Mutating an antibody Fv against PurS

The target was PurS, a subunit of phosphoribosylformylglycinamidine synthase, from a Thermoplasmata archaeon. The site combined loops with neighbouring strands and helices.

Target sequence: MDPTQRTVRIEVRVSLKPGVMDAEAESVEKALGLLAISPTPVVQTARIYDLEFSGVTVEEARRLAQEAVDRLLANPVVHRVSVRADPG

Starting Fv: VH: EVQLVESGGGVVQPGRSLRLSCAASGFTFSDYAMHWVRQAPGKGPEWVAVIDLRGRRKHSADSVKGRFTISRDNSFNTLYLQMNSLGPEDTAVYYCARDLSFGKSSSNALTFDFWGQGTLVTVSS VL: QSVLTQPPSVSGAPGQRVTISCTGSSSNIGAGDSVHWYQQLPGRAPKLLIFDNNKRPSGVPDRFSGSKSGTSASLAITGLQTEDEAYYYCQSFDQDLDDEVFGGGTKVTVL

Here is the predicted structure of the unmutated complex.
């Protein structure tokens, strides 16, 4: 199999750091209470970017994903970010 | 001068409850997220729980989830930890800690810029 | 066992340089997560010494410095002084555990 045909998948999960106010999560919790969903759950929001790279090693894909995080996908002051490779 | 003073520790039997308090002074308490961090004898620290500056958003470590509840009273500058269903694994010095990482740190890891002197909780049968 | 591994002790004479290692794995330091360091003097509260690998809070002397490379971090103390005798702890975040991770501590002894 030609190595340049291999697909490397990187999951980037961006969430707020613990203790950062999350107005969206608070609004969802309030709405669930108004819908009589009780006990009302604790809500946490996150965004997931599934990045699919072709023609690179896992190490290079991880580096490129981290560059995307650093330059675009997250604000490191308020976000917590995980970058996971899926050797698939 | 920032001061954090914990109280409420003691010796309790397994299965019992205990409530810790932390009195804060020397800073605007309502401007900071606050944490509990514990340290078992001879071991490194372990993060326990966080509460946001308004007291609405709470998060706990998996090891204490469902048993421990963090809360705060901003009018009295006090942080609390309600500890239920205590076991021997909960034996530790419990520290109140102020969060630095909100607005100052670029790390996934939480940053604890001031710690109290701690209060000892011993769970023994 | 602590997720981050530190030597249990290091020692040096006044004026010397000591370093403390903090070894993690691909799920914490090796995933790019930052390292913080705390100083705990005997009988005292822990104190933030270094955050974000190499940043010093106000009031921390520049003889304390930190670095990170690969899966490891290092705290260096130059010009060792008797008041530096304490336990030092490293901290990071582990993406697999989704939790804070700490070292077991290193006692610095000033000879």
């Amino acid at each position: 199999m030609d190595p340049t045909q291999r697909t490397v998948r990187i999951e980037v999960r961006v969430s707020l750091k613990p203790g950062v106010m999350d107005a969206e999560a608070e609004s969802v919790e309030k709405a669930l209470g108004l819908l009589a969903i009780s006990p009302t759950p604790v809500v946490q929001t996150a965004r997931i970017y599934d990045l699919e790279f072709s023609g690179v090693t896992v190490e290079e894909a991880r580096r490129l994903a981290q560059e995307a995080v650093d330059r675009l996908l997250a604000n490191p002051v308020v976000h917590r970010v995980s970058v996971r490779a899926d050797p698939g | 001068e920032v001061q954090l003073v914990e109280s409420g520790g003691g010796v309790v039997q397994p299965g019992r409850s205990l409530r810790l308090s932390c009195a804060a002074s020397g800073f605007t308490f309502s401007d900071y997220a606050m944490h509990w961090v514990r340290q078992a004898p001879g071991k490194g620290p372990e993060w326990v729980a966080v509460i946001d500056l308004r007291g609405r958003r709470k998060h706990s470590a998996d090891s204490v989830k469902g048993r421990f509840t963090i809360s705060r009273d901003n009018s009295f500058n006090t942080l609390y930890l309600q500890m239920n269903s205590l076991g021997p694994e909960d034996t530790a010095v419990y520290y109140c800690a102020r969060d630095l990482s909100f607005g100052k740190s670029s790390s996934n890891a939480l940053t604890f810029d001031f710690w109290g002197q701690g209060t000892l909780v011993t769970v023994s049968s | 066992q602590s997720v981050l591994t530190q030597p249990p002790s290091v020692s040096g004479a006044p004026g010397q340089r000591v370093t403390i290692s903090c070894t993690g794995s691909s799920s914490n330091i090796g995933a790019g997560d930052s390292v913080h360091w705390y100083q705990q003097l005997p009988g005292r509260a822990p104190k933030l010494l270094i955050f974000d690998n190499n940043k010093r809070p106000s009031g921390v002397p520049d003889r304390f410095s930190g670095s990170k490379s690969g899966t490891s971090a290092s705290l260096a103390i130059t010009g060792l002084q008797t008041e530096d005798e304490a336990y030092y702890y490293c901290q990071s975040f582990d993406q697999d555990l989704d939790d804070e991770v700490f070292g077991g501590g290193t006692k610095v002894t000033v000879l």

All structures and binding effects here were computed, and none was measured. H: and L: mark the binder's heavy and light chains, while unprefixed residues are the target's. Numbering is sequential along each chain.

1. When H:Val50→Phe was introduced into the starting design, predicted binding declined. This CDR-H2 valine had rested against Pro18 and Gly19. The ring may have been too bulky there, but the variant could not be placed reliably enough to tell.

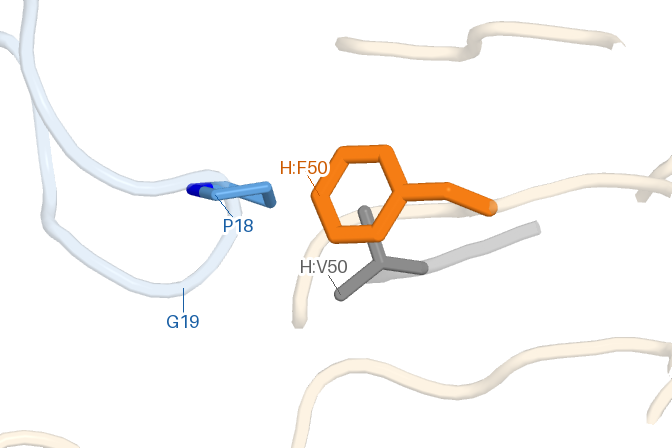
H:Val50→Phe beside Pro18 and Gly19, with the old side chain gray, the new one orange and target residues blue. Here and below, any dashes link polar atoms that lie close in one sampled model; a bond that most other predictions lack is treated as absent in the text.

2. My guess from the modelling was that H:Asp52→Thr left binding unchanged. Threonine kept this CDR-H2 position's contact with Gly19 and removed a negative charge near Glu26, suggesting that the repulsion had cost little.

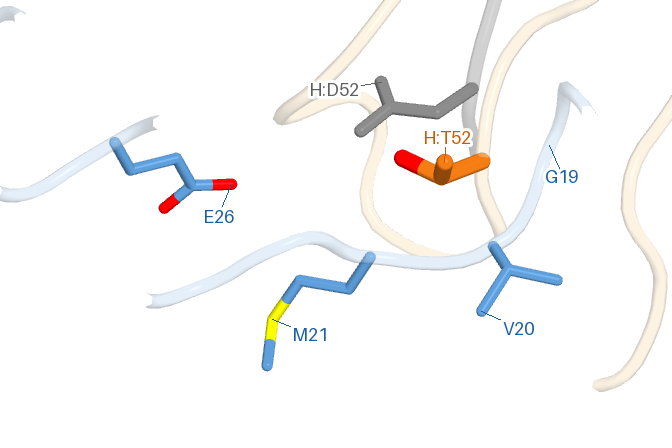
H:Asp52→Thr with Gly19, Val20, Met21 and Glu26.

3. H:Asn108→His yielded a binder predicted to grip about as firmly as the running best. In CDR-H3, histidine kept the backbone hydrogen bond to Arg80 and bonded to the backbone of His79 instead of Val81. Contacts elsewhere came and went, apparently balancing out.

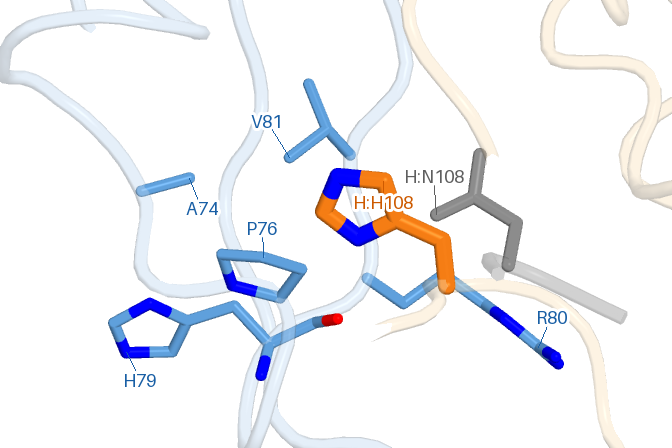
H:Asn108→His among Pro76, His79, Arg80 and Val81.

4. With H:Gly103→Asn in this binder, predicted binding stayed put. Both residues only grazed Val77, so the added CDR-H3 amide found no real partner.

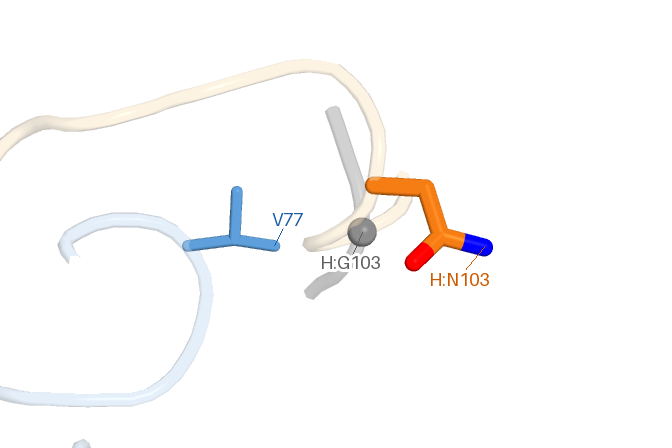
H:Gly103→Asn near Val77.

5. The H:Asn108→Gln variant was set against the running best, and its computed binding was indistinguishable. The hydrogen bonds with Arg80 and the Val81 backbone both survived, so the longer amide seemed to do the same job.

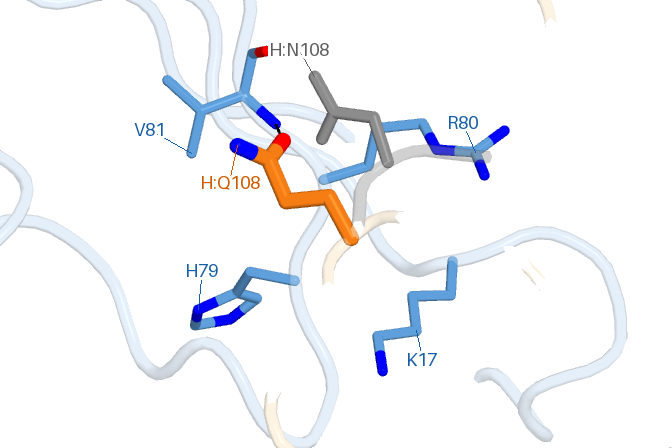
H:Asn108→Gln with Lys17, His79, Arg80 and Val81.

6. The predicted effect of H:Arg56→Phe on target engagement was negligible. The ring leaned on Glu26 as the CDR-H2 arginine had, and in this pose there was no salt bridge to lose.

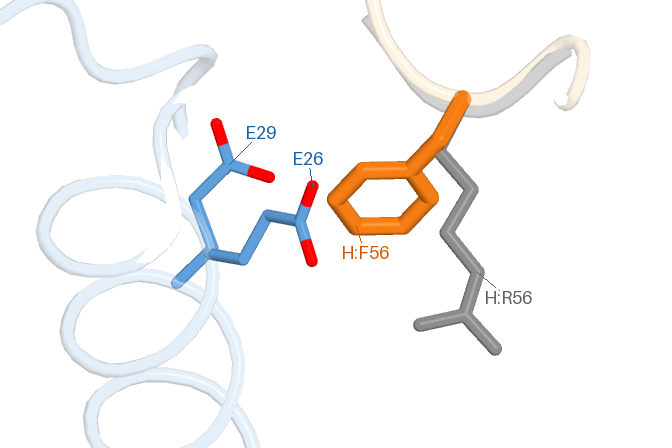
H:Arg56→Phe beside Glu26 and Glu29.

7. When H:Arg56→Ile was introduced, modelled binding held steady. Isoleucine hardly reached Glu26, suggesting that this contact mattered little in the starting design, which remained the running best.

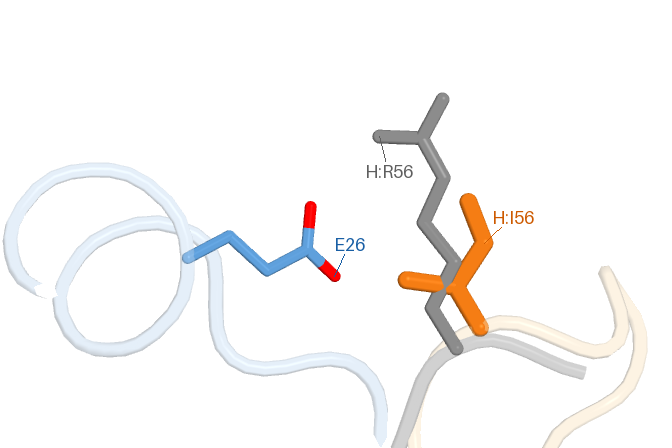
H:Arg56→Ile near Glu26.

8. My reading of the prediction was that H:Phe102→Asn strengthened binding greatly. The CDR-H3 phenylalanine had made no lasting target contact, whereas asparagine hydrogen-bonded to the Gly19 backbone and nestled against Val20. A small amide plausibly suited the loop's exposed backbone better than a ring unable to form that bond. Elsewhere, H:Ala33 met Pro18, H:Leu53 met Gly19, and H:Arg57 gained a salt bridge to Glu26. This became the running best.

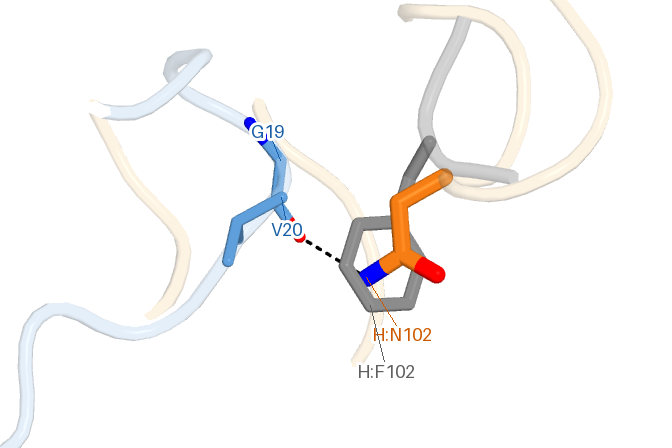
H:Phe102→Asn with Gly19 and Val20.

9. H:Arg56→Ser yielded a binder predicted to grip far less firmly. In the new running best, this arginine formed a salt bridge with Glu29 and lay against Val42. Serine replaced those with a hydrogen bond to Glu26, and several contacts gained in trial 8 vanished. A once tolerant position had apparently become important, although serine itself was never tried in the earlier background.

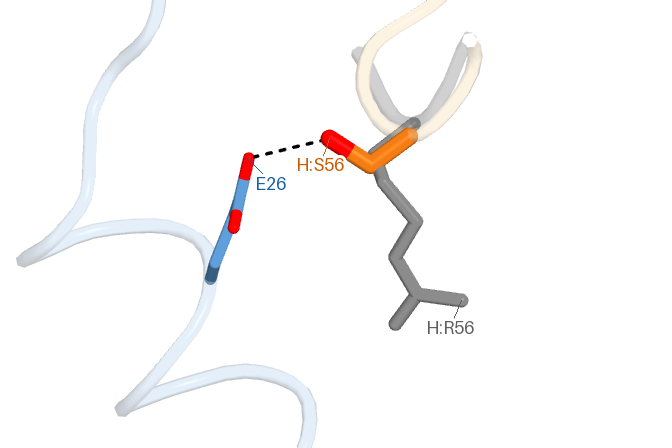
H:Arg56→Ser near Glu26, with the old binder laid onto the new pose.

10. With H:Leu110→Tyr, predicted binding went up. Both CDR-H3 side chains touched Pro18 and Arg80, but a flat aromatic ring may have fitted better against proline and guanidinium. CDR-H2 also rearranged: H:Leu53 made a backbone hydrogen bond with Pro18, while H:Arg57 lost its salt bridges and bonded to the Leu16 backbone. The tyrosine was carried forward.

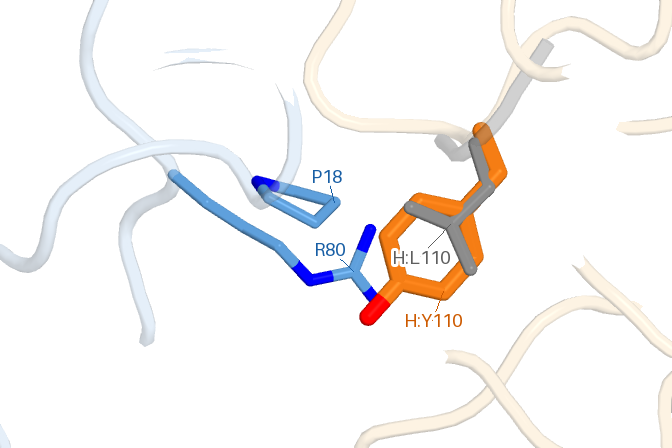
H:Leu110→Tyr with Pro18 and Arg80.

11. A variant combining H:Ala33→Gly, H:Asp99→Glu and H:Ser107→Arg was set against the running best, and its computed binding was inferior. Glycine loosened CDR-H1's contact with Pro18, while the CDR-H3 glutamate moved against that proline. The arginine gave up serine's backbone hydrogen bond to Lys17 and reached Val69, Asp70 and Pro76, forming a salt bridge with Asp70. H:Asn102 also lost Val20. Disturbing the hold on that loop may have outweighed the gains, but no single mutation could be blamed.

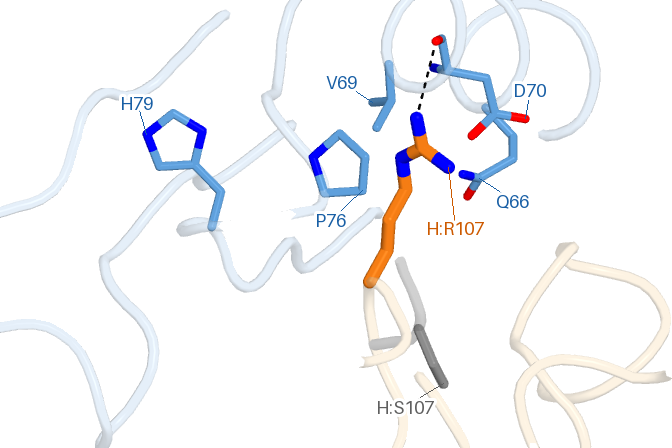
H:Ser107→Arg with Val69, Asp70 and Pro76, the old binder laid onto the new pose.

12. L:Asp96→Gly left predicted target engagement comparable to the running best. It removed a CDR-L3 salt bridge to Arg62, which perhaps had barely repaid the cost of stripping water from both charges. The aspartate stayed.

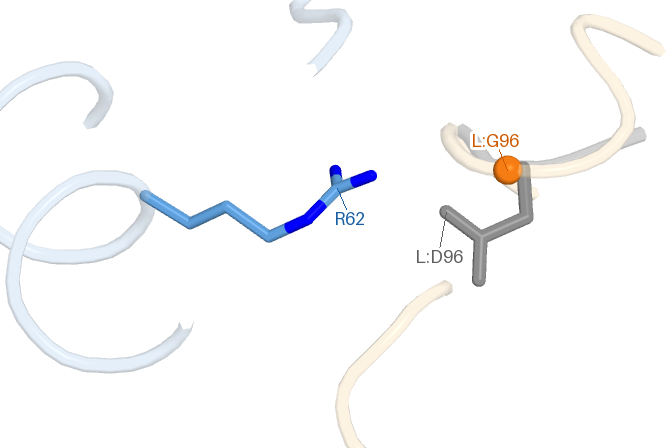
L:Asp96→Gly near Arg62.

13. When H:Asp52→Arg was introduced, predicted binding declined. Arginine kept the Pro18 contact and added hydrogen bonds to the Leu16 and Lys17 backbones. However, H:Leu53 lost its bond to Pro18, H:Arg57 its bond to Leu16, and H:Arg54 its contact with Met21. The long cation may have displaced its neighbours in an already arginine-rich loop.

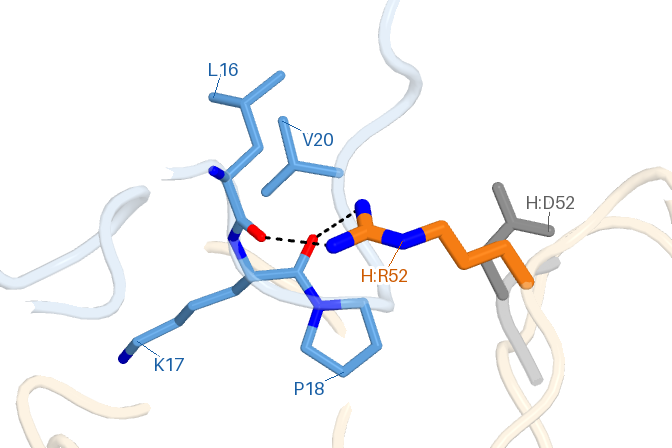
H:Asp52→Arg with Leu16, Lys17, Pro18 and Val20.

14. My guess from the computation was that L:Asp98→Gly left binding unchanged. This CDR-L3 aspartate's salt bridge to Arg84 disappeared, so it too seemed individually dispensable. The mutation was not kept.

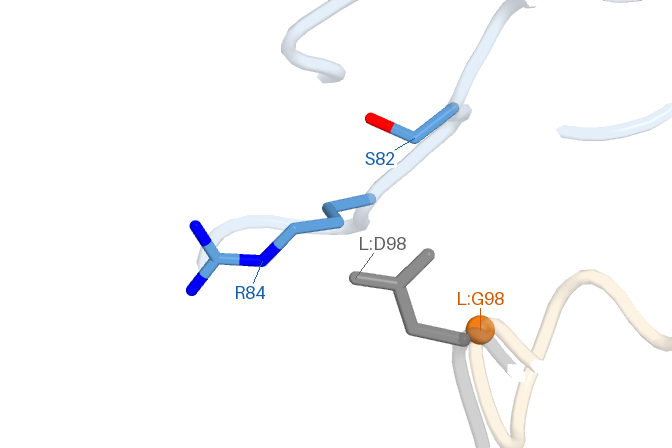
L:Asp98→Gly near Ser82 and Arg84.

15. H:Ala33→Gly alone yielded a binder predicted to grip about as firmly as the running best. Glycine only brushed Pro18 and Gly19, where alanine had sat against the proline. That pointed to the other mutations, or the combination, as the trouble in trial 11. Alanine stayed.

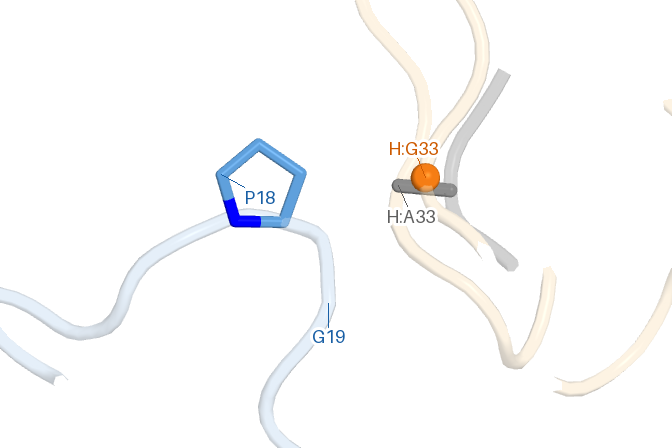
H:Ala33→Gly beside Pro18 and Gly19.

16. With H:Asp52→Glu, H:Thr111→Val and L:Ala31→Ile made together, predicted binding went up. Glutamate retained the Pro18 contact despite lying near the like-charged Glu26, and CDR-H3 position 111 had no steady target contact before or after. In CDR-L1, the larger isoleucine settled against Gln66, which alanine had scarcely reached. H:Arg57 left the Leu16 and Lys17 backbones and regained Glu26, Glu29 and the Val43 backbone. Added packing and restored charge pairing could both have helped, but the credit could not be divided. All three were carried forward.

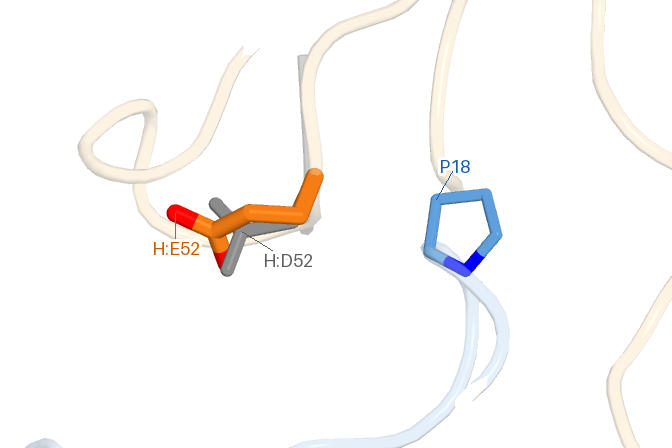
H:Asp52→Glu beside Pro18.

17. A variant combining H:Ser106→Asn, H:Tyr110→Gln and L:Ile31→Gln was set against the running best, and its computed binding was far inferior. The CDR-H3 asparagine touched Pro76 as serine had. H:Gln110 kept Pro18 but lost tyrosine's packing and hydrogen bond with Arg80. L:Gln31 traded packing for a hydrogen bond to Gln66, while L:Gln95 lost its bonds to Arg62 and Gln66. Losing aromatic and aliphatic surface was a plausible cause, though no mutation was isolated.

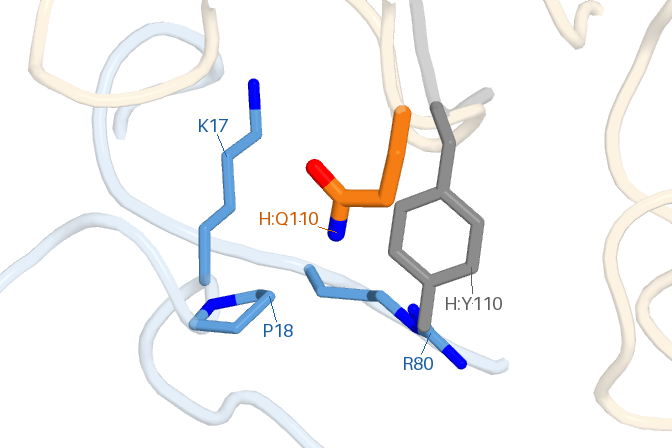
H:Tyr110→Gln with Lys17, Pro18 and Arg80.

The overall best came from trial 16 and was predicted to bind far better than the start. It carried H:Asp52→Glu, H:Phe102→Asn, H:Leu110→Tyr, H:Thr111→Val and L:Ala31→Ile.

Final Fv: VH: EVQLVESGGGVVQPGRSLRLSCAASGFTFSDYAMHWVRQAPGKGPEWVAVIELRGRRKHSADSVKGRFTISRDNSFNTLYLQMNSLGPEDTAVYYCARDLSNGKSSSNAYVFDFWGQGTLVTVSS VL: QSVLTQPPSVSGAPGQRVTISCTGSSSNIGIGDSVHWYQQLPGRAPKLLIFDNNKRPSGVPDRFSGSKSGTSASLAITGLQTEDEAYYYCQSFDQDLDDEVFGGGTKVTVL

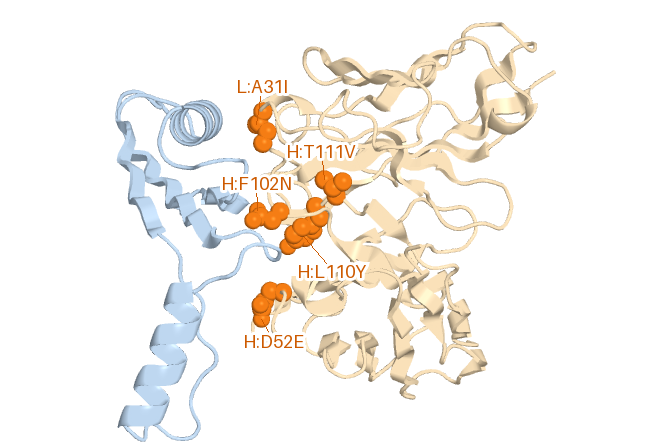
The final complex, with the target pale blue, the binder pale orange and side chains that differ from the start as orange spheres.

The predictions favored a binder that surrounded the loop from Lys17 to Met21. The clearest preferences were a small amide at H:102, beside Gly19 and Val20, and tyrosine at H:110, spanning Pro18 and Arg80. Arginines at H:54, H:56 and H:57 matched the acidic Glu26 and Glu29, while the backbone of H:105, H:107 and H:108 held Lys17 and Arg80. Glutamate at H:52, valine at H:111 and isoleucine at L:31 were supported only as a set. H:108 tolerated histidine or glutamine, and either aspartate at L:96 or L:98 could be spared.

The predictions disfavored phenylalanine at H:50, arginine at H:52, and serine at H:56 once that position paired with Glu29. They also went against the combinations that lengthened H:99 and H:107 or put glutamines at H:110 and L:31, even though these formed new polar contacts.